Client: The target is 7,8-dihydroneopterin aldolase from a Gemmatimonadota bacterium.

Target sequence: MCEISPLQSRNRPCHHPTGLSRSRTARATGRRIRGRSGQLAIYSKPLDLTHGIVNISTMTNDVLRIKNMAFYGYHGLFEEEAKLGQKFEVDVEIYGNFRGFAHNNTSQSVDYPRVCKIVEQVVTGERFGLVEALADRIADVLQSELGLSKLLVRVRKPNPPVSVNFDGVEVEVRRET

Starting minibinder sequence: MRYTEEDRRAQREGWRALWFVERYGPGSPEENAEARRHLRRYIRILEELADSVSPDYAAAARRWIAEARRALRRL

Predicted structure:
């Protein structure tokens, strides 16, 4: 069981686990609209730029990011990992449409405290040999418990007990129904 | 060495104390006393484990012990 001390619940500065040079610009991903193809009717008429497309991809693809949840865990194939333990980090991204939340209507909002609790329960209460399996399991439980249709889970071993000098390993699992 | 679920819980508590001290530094006297207890127990467990694992894992344990000792010096 992971307990959060009262100190951790106090008002604290925002934490940015990545180098922070990574802005949200890398997340401008929802647009798959092919462009304005105004080129296709060159001889007879201009391309219809408003043809609908079709596209669901023109709708918003807003995201809630829960960044760098840190745990001490015992996942791994080797006996030493089971004894020594190591740090694990988890990111969760939940995609949706957040327009119209101006009146604090919580009935459709993401319950991120519950997301954090589910992640903690899986990471500290179950055990896997492969980080891919841990990430897959977190995604499964989040989808089944919360009904989430589009999400991403990253799991990291930032300091694995190996002799190589690197920033560890990370797996990313994506789900969309 | 016998390694129990109580030892695993103590490792998690010690690591959590280490994480908190590295991020936020010392707290109240009561908080610091609790953190010292958790960090010292964490170090003891890692020292015992380092004697019973392969050289690569022992080196990892020693690195984590050093981090915990640095945190103790800040308290």
């Amino acid at each position: 069981m992971c307990e959060i001390s009262p100190l951790q619940s106090r008002n604290r500065p925002c934490h940015h686990p990545t180098g922070l040079s990574r802005s949200r610009t890398a997340r401008a991903t929802g647009r798959r609209i092919r462009g304005r193809s105004g080129q296709l009717a060159i001889y007879s008429k201009p391309l219809d730029l408003t043809h609908g497309i079709v596209n669901i991809s023109t709708m918003t693809n807003d995201v809630l990011r829960i960044k760098n949840m840190a745990f001490y865990g015992y996942h791994g194939l080797f006996e030493e990992e089971a004894k020594l333990g190591q740090k694990f980090e988890v990111d969760v991204e939940i995609y949706g449409n957040f327009r119209g939340f101006a009146h604090n209507n919580t009935s459709q909002s993401v319950d991120y405290p519950r997301v954090c609790k589910i992640v903690e329960q899986v990471v500290t209460g179950e055990r896997f040999g492969l980080v891919e399996a841990l990430a897959d399991r977190i995604a499964d439980v989040l989808q089944s418990e919360l009904g989430l249709s589009k999400l991403l889970v990253r799991v990291r071993k930032p300091n694995p007990p190996v002799s190589v000098n690197f920033d560890g390993v990370e797996v990313e699992v994506r789900r969309e129904t | 060495m016998r390694y129990t679920e109580e030892d695993r819980r103590a490792q998690r508590e010690g690591w959590r104390a280490l994480w908190f001290v590295e991020r936020y530094g010392p707290g109240s006297p009561e908080e610091n006393a609790e953190a010292r207890r958790h960090l010292r127990r964490y170090i003891r467990i890692l020292e015992e484990l380092a004697d019973s694992v392969s050289p690569d894992y022992a080196a990892a344990a020693r690195r984590w012990i050093a981090e915990a000792r640095r945190a103790l010096r800040r308290l």

Consultant: All the structures and binding outcomes we discuss are computed predictions, not measurements.

Client: What does Arg23Lys/Glu31Arg do to the binder?

Consultant: Neither Arg23 in helix 1 nor Glu31 in helix 2 keeps up a contact with the target. The variant is predicted to be neutral. The new side chains do not engage the target either, which probably explains why even a charge reversal is tolerated. The starting design remains our reference.

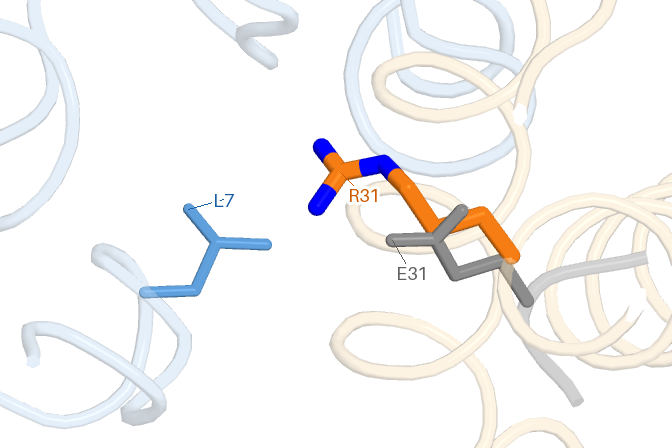
Glu31Arg is shown with target Leu7, with the old side chain in gray, the new one in orange and the target in blue. These views use one predicted model apiece and draw its polar contacts as dashes; the discussion ignores those that don't recur across predictions.

Client: And Arg8Lys/Trp64Tyr?

Consultant: Arg8, in helix 1, lies against target Tyr74, hydrogen-bonds to it and to the Ala82 backbone, and sits near the target's like-charged Arg127. Trp64, in helix 3, covers target Leu84, Gly85 and Gln86. This pair is predicted to be beneficial and becomes the reference.

Lys8 keeps the Tyr74 contacts but loses the Ala82 bond and the closeness to Arg127. Tyr64 rests on Gln86 and bonds to the backbone of target Lys87, while binder Gln11 gains a bond to that of target Lys83. Less repulsion or the new bonds could be responsible, so neither change earns the credit alone.

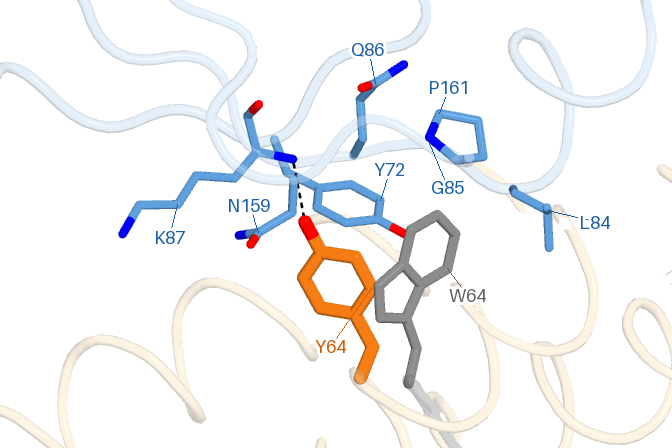
Trp64Tyr is shown among target residues including Leu84, Gly85, Gln86 and Lys87.

Client: How about Phe20Leu/Tyr57Phe?

Consultant: Phe20, in helix 1, touches target Leu7. Tyr57, in helix 3, sits among target Glu80, Glu81, Leu84 and Pro161. The prediction is strongly beneficial, and both changes carry forward.

Leu20 has no lasting contact, while Phe57 adds target Phe78 to its neighbors. The binder repositions, with its Tyr42 hydrogen-bonding to target Tyr72 and its Leu46 reaching Leu84. A ring without a hydroxyl may suit this partly nonpolar patch better, though releasing Leu7 could also matter.

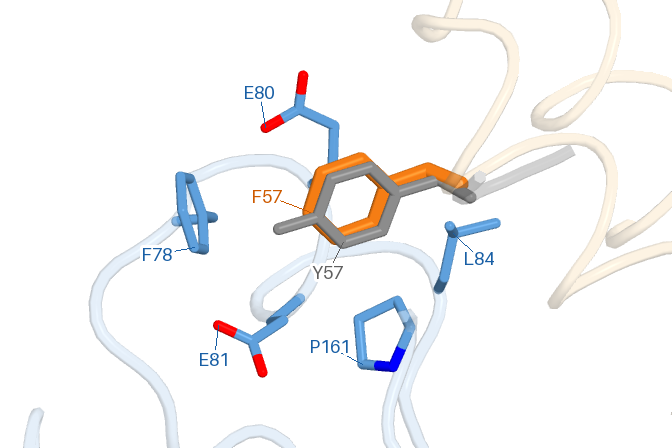
Tyr57Phe is shown with target Phe78, Glu80, Glu81, Leu84 and Pro161.

Client: What happens with Lys8Tyr?

Consultant: In the current reference, Lys8 simply leans on target Tyr74. The change is predicted to be deleterious, so lysine stays. Tyr8 still touches Tyr74 and bonds to the backbone of target Ala82, but the binder moves. These contacts do not explain the setback.

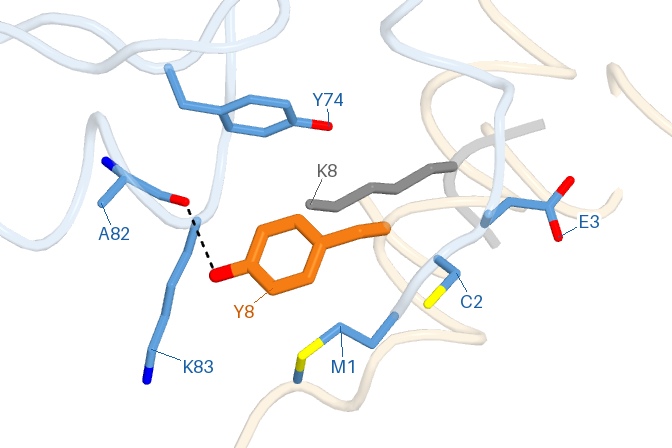
Lys8Tyr is shown with target residues including Tyr74, Ala82 and Lys83.

Client: What about Trp15Tyr/Tyr42Phe?

Consultant: Trp15, in helix 1, spans the target's strand residues Ala70, Phe71, Tyr72 and Lys87. Tyr42, in helix 2, touches and hydrogen-bonds to target Tyr72. Together the changes are predicted to be deleterious, and neither is kept.

Both new rings keep their partners, but Phe42 cannot make the hydrogen bond. As the binder shifts, it gains contacts elsewhere, but its Gln11 loses target Lys83 and its Leu46 loses target Leu84. The smaller ring at 15, the missing hydroxyl at 42, or both may be to blame.

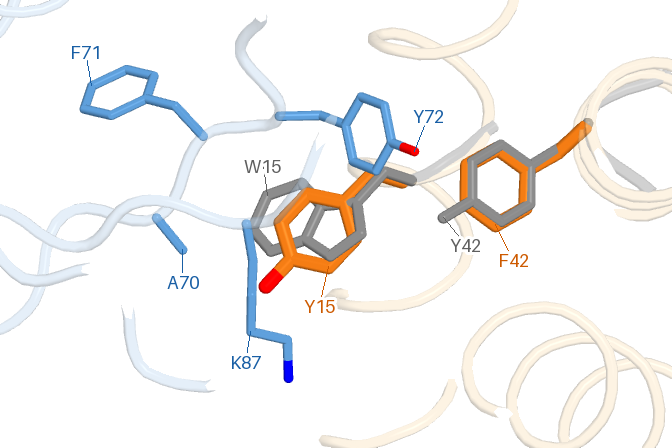
Trp15Tyr/Tyr42Phe is shown with target Ala70, Phe71, Tyr72 and Lys87, the old binder overlaid on the new pose.

Client: How does Phe57Ile/Tyr64Trp fare?

Consultant: Phe57 contacts target Phe78, Glu80, Glu81, Leu84 and Pro161, while Tyr64 meets target Gln86 and the Lys87 backbone. This variant is predicted to be severely deleterious and is dropped.

Ile57 retains only Glu80 and Pro161. Trp64 returns to its original partners without the Lys87 bond, and the repositioned binder loses its Tyr42 bond to target Tyr72. A short, branched side chain probably cannot cover the surface that a flat ring does, although position 64 may share the cost.

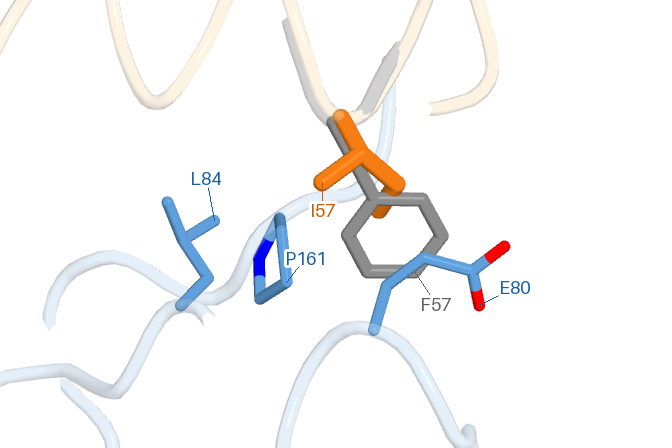
Phe57Ile is shown with target Glu80, Leu84 and Pro161, the old binder overlaid on the new pose.

Client: And Tyr64Arg?

Consultant: That replaces the ring resting on target Gln86 and bonding to the Lys87 backbone. The predicted effect is deleterious, so tyrosine stays. Arg64 lies along target Leu84 and Gln86 and bonds to the Gly85 backbone. The binder shifts, however, losing its Tyr42 hydrogen bond and its Leu46 contact. A flexible, charged chain may seat the helix less well than a ring.

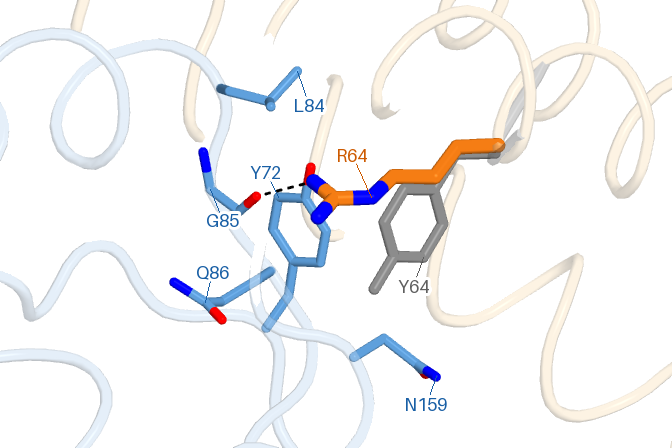
Tyr64Arg is shown with target residues including Leu84, Gly85 and Gln86, the old binder overlaid on the new pose.

Client: What does Arg63Lys do?

Consultant: Arg63, in helix 3, only grazes target Asn159 and Pro160. The swap is predicted to be neutral and is not adopted. In an altered pose, Lys63 touches and hydrogen-bonds to Asn159. Such a bond may gain little over the bonds to water that it replaces.

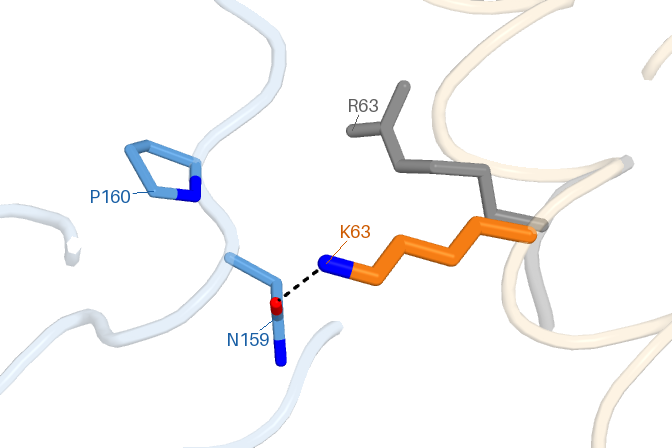
Arg63Lys is shown with target Asn159 and Pro160.

Client: What about Val53Leu?

Consultant: Val53, in the loop before helix 3, rests against target Glu80. Leucine here is predicted to be beneficial, giving a new reference.

Leu53 has the same partner, but binder Ser54 now hydrogen-bonds to Glu80 through both backbone and side chain, and binder Arg63 bonds to target Asn159. In exchange, the binder's Tyr42 loses its hydrogen bond, and its Leu49 and Phe57 leave target Leu84. The longer side chain may help indirectly, by settling the loop against the Glu80 carboxylate.

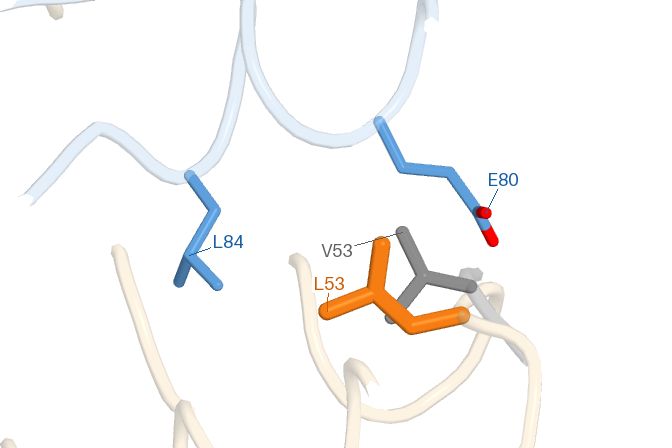
Val53Leu is shown with target Glu80 and Leu84.

Client: How does Tyr42Phe do by itself?

Consultant: Tyr42 now lies against target Tyr72 without a hydrogen bond. Removing its hydroxyl is predicted to be deleterious, and the reference stands.

Phe42 hardly reaches Tyr72. Binder Arg63 and Tyr64 lose their bonds to target Asn159, and Tyr64 trades target Leu84 for Tyr72 and the Lys87 backbone. With no direct bond to lose, the hydroxyl may matter for packing or for positioning its neighbors.

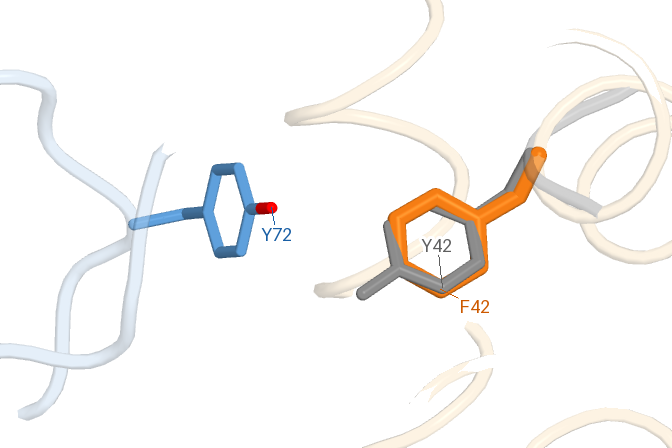
Tyr42Phe is shown with target Tyr72, the old binder overlaid on the new pose.

Client: And Arg12Gln/Glu34Arg?

Consultant: Arg12, in helix 1, leans on target Tyr72, while Glu34, in helix 2, has no persistent target partner. The prediction is neutral, leaving the reference unchanged. Gln12 touches target Tyr72 and Tyr74 and bonds to the Tyr72 backbone, and Arg34 stays free. The added contacts bring no evident advantage.

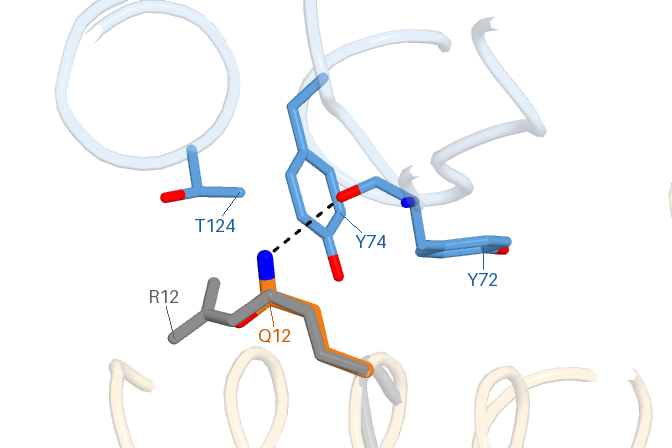
Arg12Gln is shown with target Tyr72, Tyr74 and Thr124, the old binder overlaid on the new pose.

Client: What happens with Gln11Met/Tyr42Phe?

Consultant: Gln11, in helix 1, nestles against target Tyr72 and Tyr74, hydrogen-bonding to Tyr74 and the backbones of Lys83 and Leu84. Binder Tyr42 also touches Tyr72. The pair is predicted to be deleterious and is set aside.

Met11 keeps only Tyr72, and Phe42 disengages. The binder moves, gaining some contacts but losing others at its Lys8, Leu46 and Ala60. Methionine cannot reproduce the amide's bonding network, which plausibly hurts, but Tyr42Phe is unfavorable alone, so the cost of Gln11Met is uncertain.

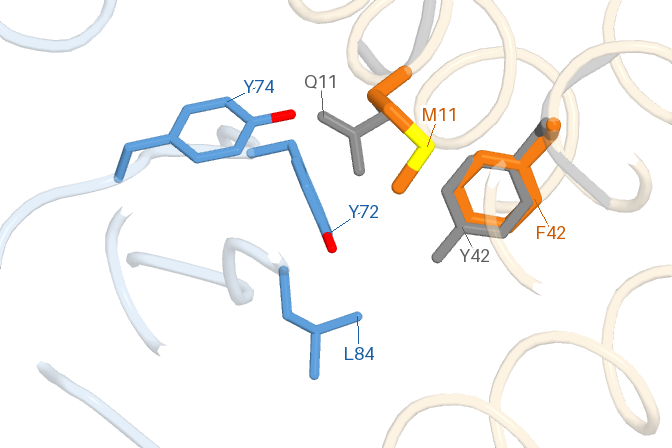
Gln11Met/Tyr42Phe is shown with target Tyr72, Tyr74 and Leu84, the old binder overlaid on the new pose.

Client: How about Arg2Ile/Arg12Gln?

Consultant: Arg2, in the opening loop, has no regular target contact, and Arg12 rests on target Tyr72. This combination is predicted to be neutral and is not retained. Ile2 likewise stays out of the interface, so it probably matters little. Gln12 again adds target Tyr74 and the Tyr72 backbone bond.

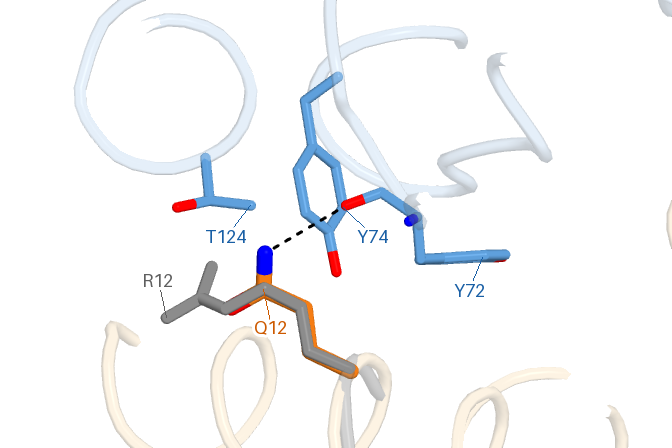
Arg12Gln is shown beside target Tyr72, Tyr74 and Thr124, the old binder overlaid on the new pose.

Client: What does Tyr3Leu/Glu34Arg do?

Consultant: Tyr3, also in the opening loop, touches target Lys83 and bonds to its backbone, while Glu34 is unengaged. A neutral effect is predicted, so the reference holds. Leu3 keeps the contact without the bond, and Arg34 finds no target partner. That hydrogen bond appears dispensable.

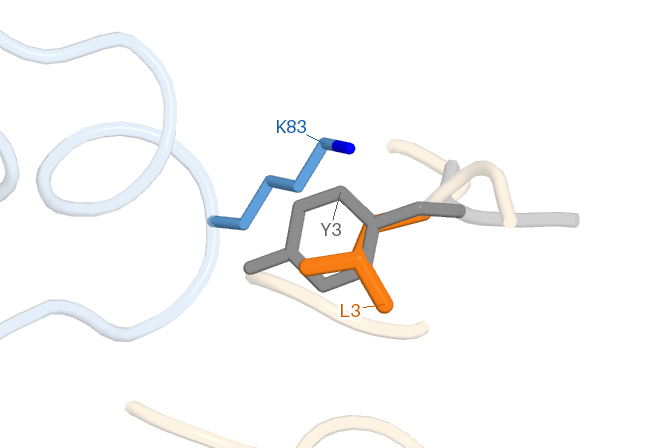
Tyr3Leu is shown with target Lys83.

Client: And Arg12Gln alone?

Consultant: Arg12's only target partner is Tyr72. On its own, the change is predicted to be neutral, and arginine stays. Gln12 touches target Tyr72 and Tyr74 and makes the same backbone bond, perhaps only repaying the cost of taking its amide out of water.

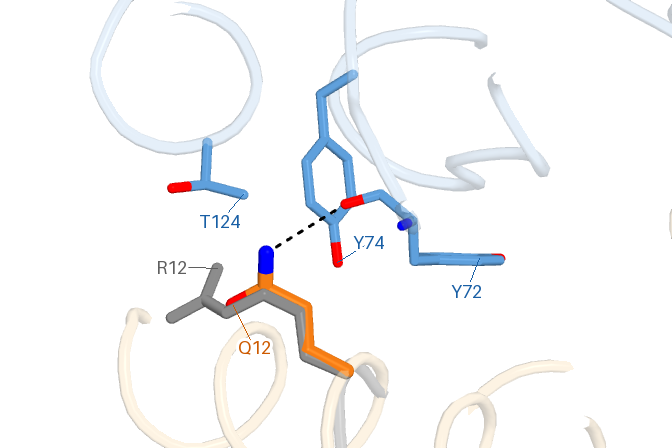
Arg12Gln is shown with target Tyr72, Tyr74 and Thr124.

Client: Which design is best overall?

Consultant: The one carrying Arg8Lys/Phe20Leu/Val53Leu/Tyr57Phe/Trp64Tyr. It is predicted to be far better than the start, and its interface is modelled with confidence.

Its sequence: MRYTEEDKRAQREGWRALWLVERYGPGSPEENAEARRHLRRYIRILEELADSLSPDFAAAARRYIAEARRALRRL

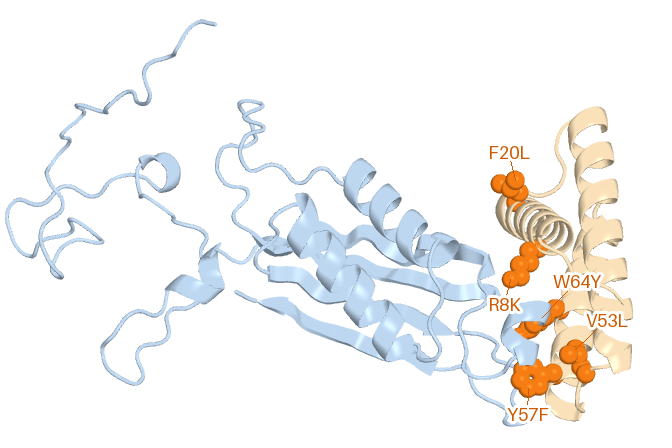
The whole final complex is shown with the target in pale blue, the binder in pale orange and side chains that differ from the start as orange spheres.

Client: So what does this target want from a binder?

Consultant: Around target Tyr72 and Tyr74, the predictions favor aromatic packing with well-placed polar groups, supplied by binder Gln11, Trp15 and Tyr42. Of those, only Tyr42 is supported by a single change. At binder position 8, lysine is preferred to tyrosine.

Further along the binder, they favor leucine at 53, with Ser54 bonding to target Glu80. They also favor phenylalanine at 57 against target Phe78 and Pro161, though that evidence comes from paired changes, and tyrosine at 64 beside target Leu84, Gln86 and Asn159.

They argue against phenylalanine at 42 and arginine at 64 and, less certainly, against isoleucine at 57, methionine at 11 and tyrosine at 15. Little is expected from changing charges away from the interface, or from adding a lone hydrogen bond at binder position 12 or 63.